Target, 50S ribosomal protein L14e from a Candidatus Bathyarchaeota archaeon: MPRDVLRPGRICMITRGRDRGKKCVIVGVVDDSHVLVTGPKELNGVKRGRKNIIHLMPLDETVKIRVNSRDETVLAAIEKSGLKQFMTELVRIEKPR

Starting minibinder: QLSPPQKKLVEFYRKAIEYYFKVKKDKKKAKRLLEEVEKSPLRKNFEEHDKIIAKIRKEFLSQ

Predicted starting complex, target first:
């Protein structure tokens, strides 16, 4: 099940919608298809909310948080890991020509 | 057979592995994600779809 594989603290790239190219942190599993994520908003504009996992992909970065951590706790964990700038950088997906 | 949630998790990781191989050209990070999948409860579920992952592994990680 997703809870056995998806751990809080995984950093992902958002692949669809207005936030495409921005990064977020998984804070918990909502159901078989959805996770709760945050940028947090004050860091990179990604509001805390549900996202379908098909609209995300994991990056090779994590932070240490507990499930459902508040945004302030998530921000502190990002800062402690030295990832503040990483979380604000947009992922550019080049299209092959 | 994979359930719909299992299919979504496989796709979630497959997209990232392909991204690191093809876009970032970062074989080390792609390999770490593949190893994460192989150590996870998802490994048995990957066998059905592992031709793509095995091809990536053989062409870029193991060779």
């Amino acid at each position: 099940m997703p809870r056995d594989v998806l751990r809080p603290g995984r950093i992902c790239m958002i692949t669809r919608g207005r936030d495409r190219g921005k990064k977020c942190v998984i804070v918990g599993v909502v159901d078989d298809s959805h996770v709760l994520v945050t940028g947090p908003k004050e860091l990179n504009g990604v509001k805390r909310g549900r996202k379908n996992i098909i609209h995300l992909m994991p990056l090779d970065e994590t932070v240490k948080i507990r499930v459902n951590s508040r945004d302030e706790t998530v921000l502190a964990a990002i800062e402690k890991s030295g990832l503040k700038q990483f979380m604000t950088e947009l992922v550019r997906i080049e299209k092959p020509r | 057979q994979l359930s719909p949630p299992q299919k979504k998790l496989v796709e979630f990781y497959r997209k990232a592995i392909e991204y690191y191989f093809k876009v970032k050209k970062d074989k080390k990070k792609a390999k770490r994600l593949l190893e994460e999948v192989e150590k996870s409860p998802l490994r048995k579920n990957f066998e059905e779809h592992d031709k793509i992952i095995a091809k990536i592994r053989k062409e870029f990680l193991s060779q």

All structures and binding outcomes below were predicted by computation, and none was measured.

## Trial 1

Phe12Ile/Tyr19Phe/His49Phe ranked better than the starting binder and became the parent sequence. In helix 1, Ile12 kept only Leu6, Ile53 and Pro58 of its former target partners, while Phe19 still lay against target Met57 and Val91. Binder position 49 made no steady contact. No single edit could be credited.

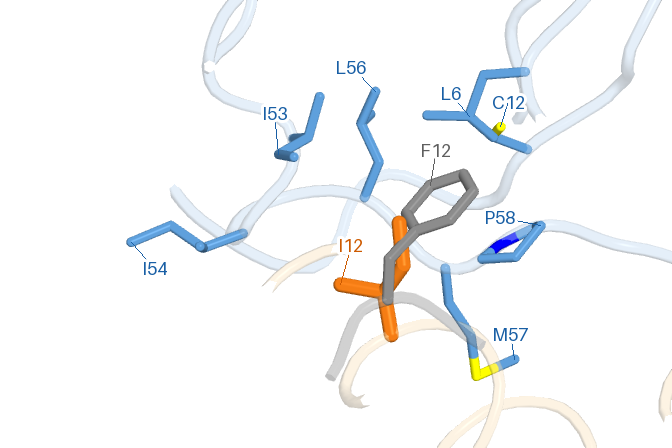
Phe12Ile near target Leu6, Ile53 and Pro58, with the old side chain gray, the new one orange and target residues blue. Only one of the repeated predictions is pictured each time, with dashes for its possible hydrogen bonds; the text follows the consensus of the predictions, so the two can differ.

## Trial 2

Tyr13Asp/Val23Pro made predicted binding far weaker. Binder Tyr13 had touched target Val5, Leu6 and Pro58 and hydrogen-bonded to the Val5 backbone. The variant could not be placed reliably, perhaps because aspartate brought charge to a nonpolar patch or proline disturbed helix 1.

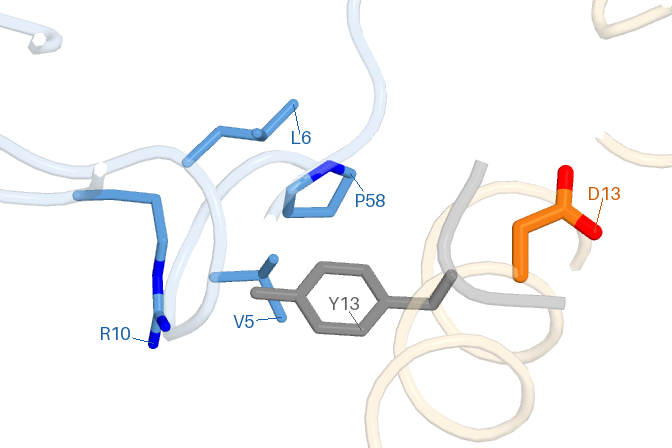
Tyr13Asp with target Val5, Leu6 and Pro58.

## Trial 3

Lys8Ala/Lys29Tyr/Ser40Asn was computed to be highly unfavorable and gave no dependable complex. Binder Lys8 had hydrogen-bonded to target Ser33, and Lys29 had formed a salt bridge with target Glu61. Removing these lysines may have mattered more than changing binder Ser40, which only grazed the target.

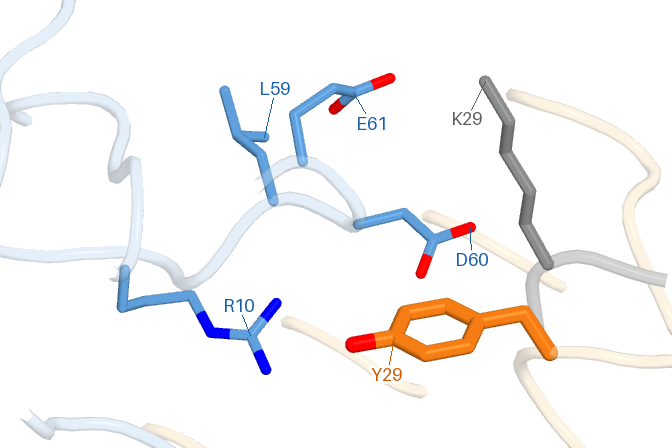
Lys29Tyr with target Asp60 and Glu61.

## Trial 4

Gln6Leu/Ile12Phe ranked far worse. Binder position 6 had no steady contact before or after. Phe12 added target Val5, Cys12, Leu56 and Met57 to its partners, and binder Lys15 regained backbone hydrogen bonds, while binder Tyr13 and Tyr20 lost hydrogen bonds to target Val5 and Glu61. This exchange did not clearly explain the drop.

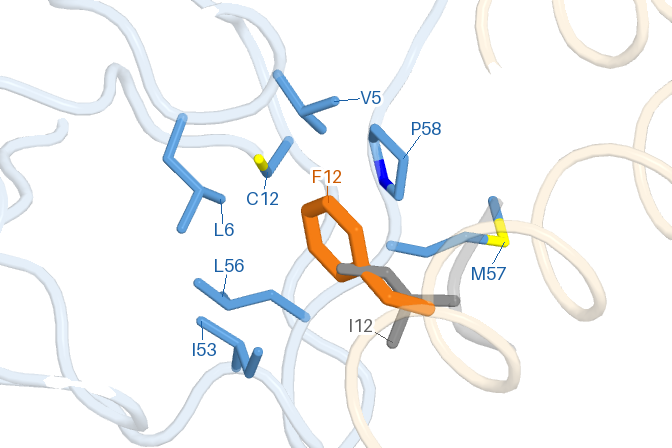
Ile12Phe with target Leu6, Cys12, Leu56 and Met57.

## Trial 5

With Phe19Ser/Arg32Tyr/Leu42Gly, the design was much less likely to bind, by the model, and its placement was uncertain. The edits removed side chains that had met target Met57 and Val91, formed a salt bridge with target Asp60, and touched target Val5, respectively. Lost nonpolar surface and lost charge pairing were both plausible causes.

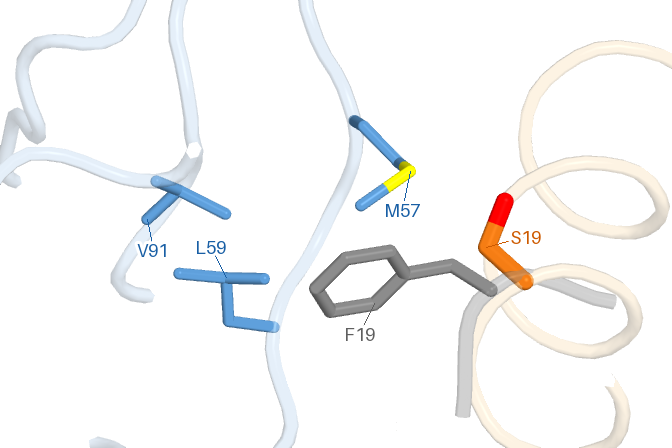
Phe19Ser, overlaid on the parent's pose, with target Met57, Leu59 and Val91.

## Trial 6

Ile12Phe/Ala16Gly/Ile52Gln was predicted to be helpful and was carried forward. Phe12 again reached target Cys12, Leu56 and Met57, and binder Lys15 hydrogen-bonded to the backbone of target Ile54 and Leu56. Gly16 only brushed target Met57 and Pro58, where alanine had packed, and position 52 made no steady contact. Since Phe12 had fared poorly in trial 4, glycine one helical turn away may have made room for the ring, although no variant isolated this.

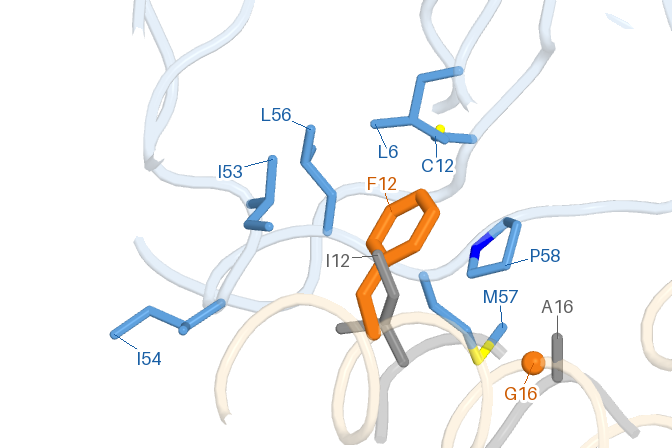
Ile12Phe/Ala16Gly with target Cys12, Leu56, Met57 and Pro58.

## Trial 7

Predicted binding was weaker with Phe12Leu/Phe19Tyr/Val23Lys. Leu12 lost the ring's contacts with target Cys12, Ile53 and Met57. Tyr19 kept the same partners, and Lys23 gained a salt bridge to target Glu94, which suggested that the thinner packing at position 12 outweighed a new charge pair.

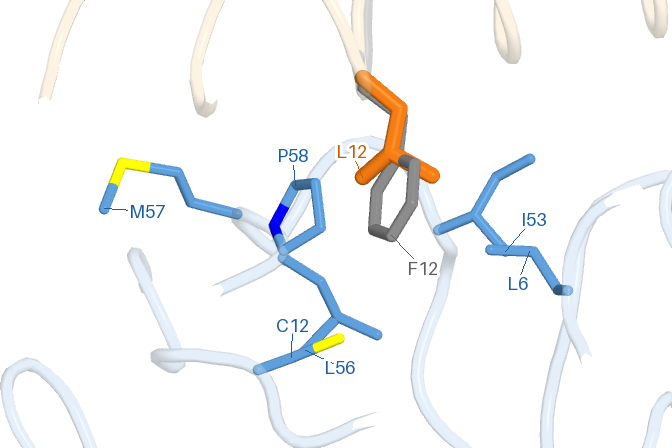
Phe12Leu with target Leu6, Cys12, Ile53 and Pro58.

## Trial 8

Leu9Tyr/Arg32Pro/Val37Ile was computed to be unfavorable. The bulkier Tyr9 kept target Val5 and Leu6 but lost Met1 and Ile53, and Ile37 no longer reached target Val5. Pro32 gave up the salt bridge to target Asp60 and may also have strained helix 2.

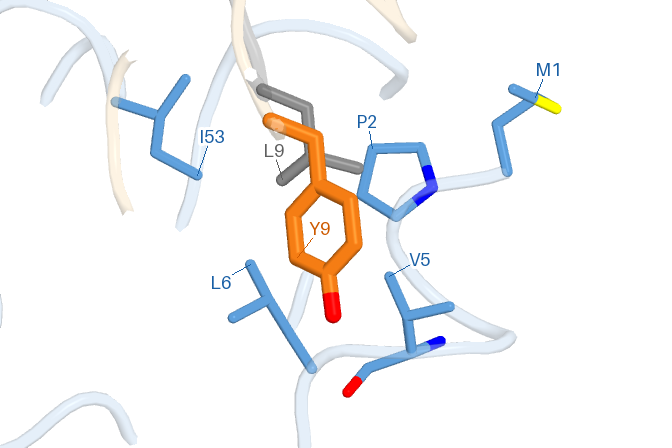
Leu9Tyr with target Met1, Val5, Leu6 and Ile53.

## Trial 9

Tyr13Met/Tyr20Lys ranked far worse, with no reliable binding geometry. Binder Tyr13 had rested on target Val5 and Leu6, while Tyr20 had covered target Leu59 and Asp60 and hydrogen-bonded to the latter's backbone. Flexible side chains probably could not replace one or both of these flat rings.

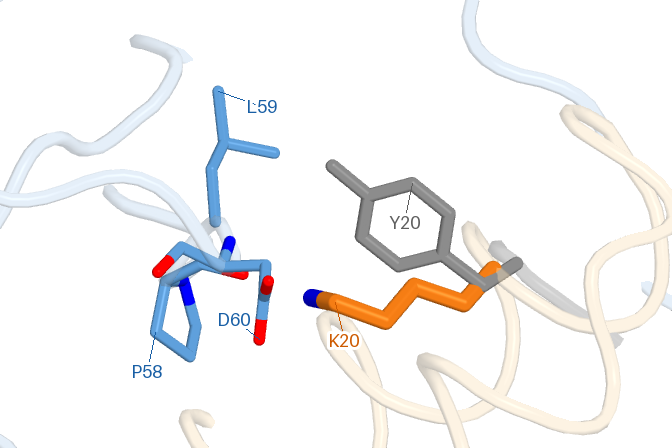
Tyr20Lys with target Pro58, Leu59 and Asp60.

## Trial 10

Gly16Leu/Tyr20Lys/Ser40Arg was predicted to be very harmful, and the complex was again uncertain. Besides removing the Tyr20 ring, the edits put large side chains where binder Gly16 had lain near target Met57 and Pro58 and binder Ser40 against target Val5. Crowding may therefore have contributed.

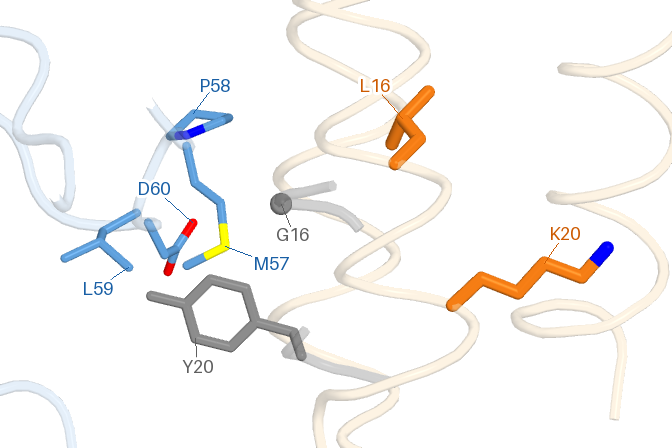
Gly16Leu/Tyr20Lys, overlaid on the parent's pose, with target Met57 to Asp60.

## Trial 11

By the model, Leu9Arg/Phe12Met/Arg32Met was less likely to bind. Arg9 traded some nonpolar packing for a salt bridge to target Asp4 and a hydrogen bond to the backbone of target Asp32. Met12 retained only target Leu6 and Pro58, and neutral Met32 could not pair with target Asp60. The new polar contacts apparently did not compensate.

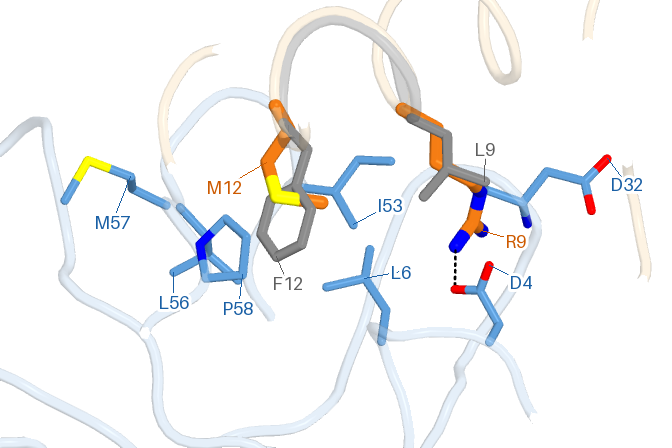
Leu9Arg/Phe12Met with target Asp4, Leu6, Asp32 and Pro58.

## Trial 12

Phe19Leu/Lys29Arg/Leu33Phe gave much weaker predicted binding. Arg29 formed salt bridges with target Asp60 and Glu61, and Phe33 extended from target Pro58 to Val5, Leu59 and Asp60. However, Leu19 lost target Leu59 and Val91, and binder Lys8 lost its hydrogen bond to target Ser33. Gains on helix 2 seemingly failed to offset losses on helix 1.

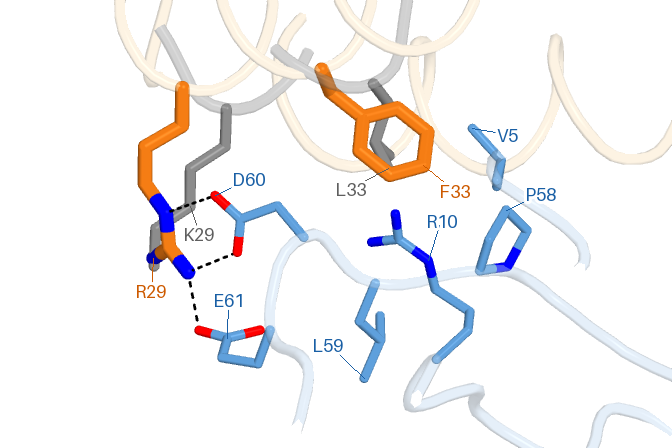
Lys29Arg/Leu33Phe with target Val5, Pro58, Asp60 and Glu61.

## Trial 13

Tyr13Trp/Lys15Glu/Arg32Glu was computed to be strongly unfavorable. The binder shifted, and Trp13 met target Pro58 instead of Val5 and Leu6. Neither glutamate made steady contact. A carboxylate cannot donate lysine's hydrogen bonds to the target backbone, and at position 32 it was probably repelled by target Asp60.

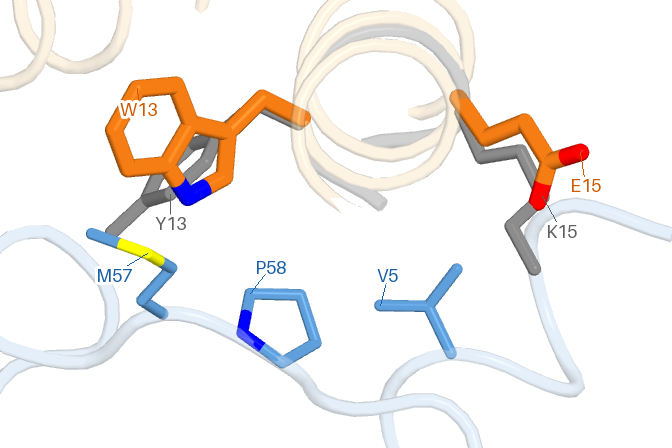
Tyr13Trp/Lys15Glu with target Val5, Met57 and Pro58, the parent overlaid on the variant's pose.

## Trial 14

Tyr13Val/Gly16Met/Leu33Tyr ranked far worse. The binder sat in a different orientation: Val13 had no steady partner, Met16 met target Pro2 and Leu6, and position 33 moved from target Pro58 to Ile54. As in trial 10, a large residue at position 16 may not have fitted the original arrangement.

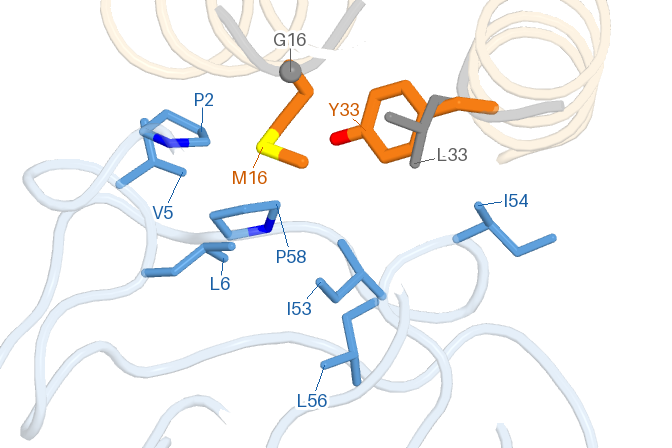
Gly16Met/Leu33Tyr with target Pro2, Leu6 and Ile54, the parent overlaid on the variant's pose.

## Trial 15

Lys29Met/Glu36Pro/Val37Asn left the design far less likely to bind, by the model, which found no convincing placement. The original helix 2 residues had respectively touched target Asp60, formed a salt bridge with target Arg10 and contacted target Val5. Lost charges or a proline-induced kink could have been responsible.

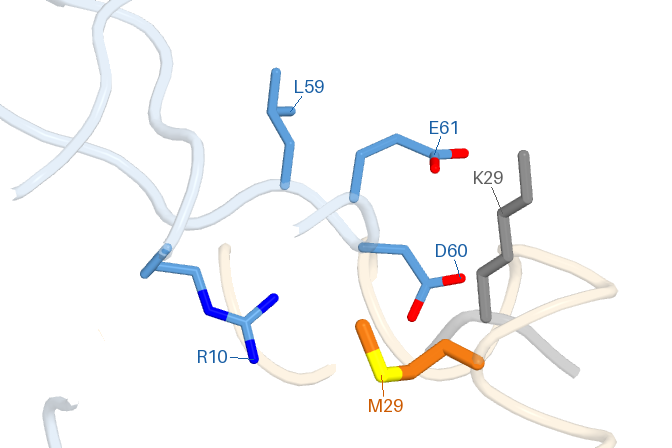
Lys29Met, overlaid on the parent's pose, with target Arg10, Asp60 and Glu61.

## Trial 16

Predicted binding fell sharply with Phe12Ala/Phe19Met/Val23Thr. Ala12 retained only target Pro58, Met19 retained only target Met57, and Thr23 scarcely reached target Ile93. Removing both rings probably left too much of the target's nonpolar surface uncovered.

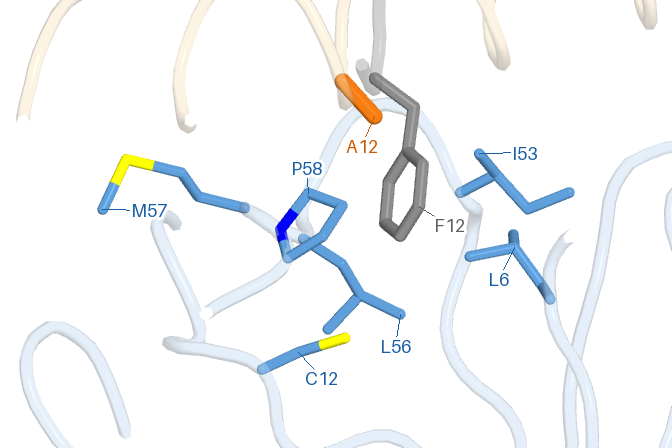
Phe12Ala with target Leu6, Cys12, Ile53 and Pro58.

## Trial 17

Gln6Leu/Asn45Glu was computed to be favorable and became the parent sequence. Leu6 lay against target Met1, as glutamine had, and may have suited that nonpolar side chain better. Binder Pro5 also gained contact with Met1, whereas position 45 had no steady partner before or after. Gln6Leu had been part of the unfavorable trial 4, so its own contribution remained unclear.

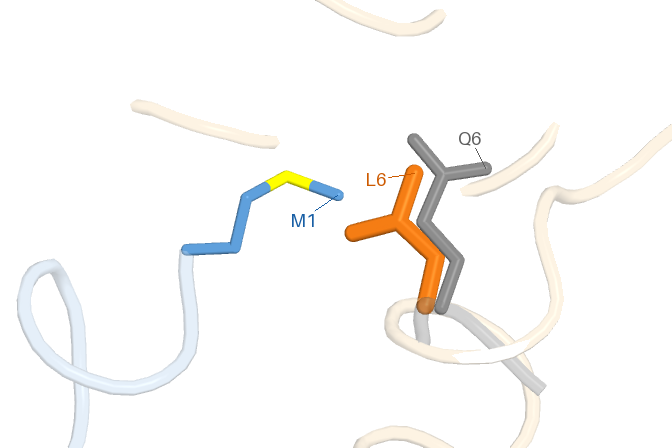
Gln6Leu with target Met1.

## Trial 18

Leu9Gln/Leu33Ile/Ser40Gln was predicted to be very harmful. Gln9 lost target Val5 but touched Ile53 and hydrogen-bonded to the Asp32 backbone, and Gln40 hydrogen-bonded to target Asp4. Ile33 only skimmed target Pro58, and binder Lys8 lost its bond to target Ser33. Added polar contacts again appeared a poor exchange for leucine packing.

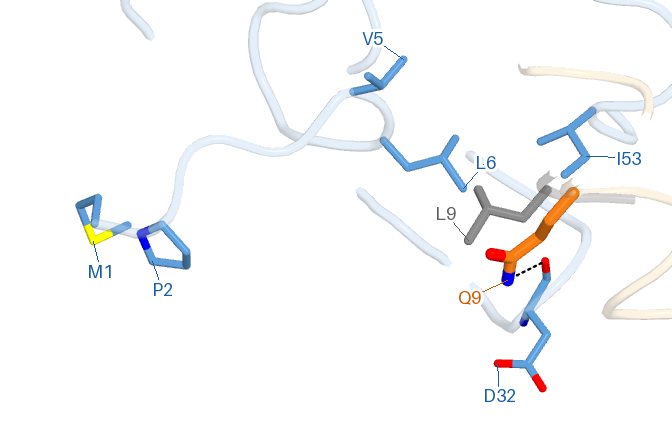
Leu9Gln with target Val5, Leu6, Asp32 and Ile53.

## Final design

The best design came from trial 17 and ranked far better than the start. It carried Gln6Leu/Ala16Gly/Tyr19Phe/Asn45Glu/His49Phe/Ile52Gln, with position 12 restored to phenylalanine.

Final sequence: QLSPPLKKLVEFYRKGIEFYFKVKKDKKKAKRLLEEVEKSPLRKEFEEFDKQIAKIRKEFLSQ

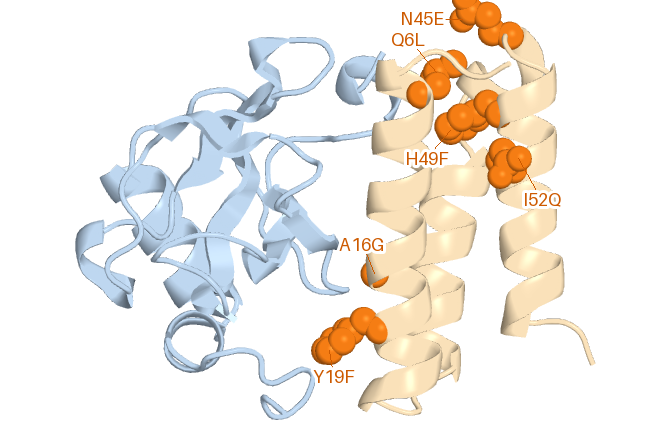
The final complex, with the target pale blue, the binder pale orange and side chains that differ from the start as orange spheres.

## What the predictions favored

The predictions favored a nonpolar, largely aromatic face on binder helix 1. Phe12 spanned target Leu6, Cys12, Ile53 and Leu56 to Pro58, and did best alongside Gly16, although isoleucine had served with Ala16. Binder Leu9 and Tyr13 covered target Val5 and Leu6, binder Phe19 covered target Met57, Leu59, Val91 and Ile93, and binder Tyr20 lay on target Leu59 and Asp60. From helix 2, Leu33 met target Pro58.

Around this core, the favored designs kept hydrogen-bond donors at binder Lys8 and Lys15, for target Ser33 and the backbone of Ile54 and Leu56. They also kept complementary charges, with binder Lys29 and Arg32 facing target Glu61 and Asp60, and binder Glu36 facing target Arg10.

Because edits always came in groups, the features to avoid were inferred. The predictions disfavored variants with polar residues at binder position 9, alanine or flexible residues at 12, bulk at 16, no ring at 13, 19 or 20, no positive charge at 32, or proline within a helix.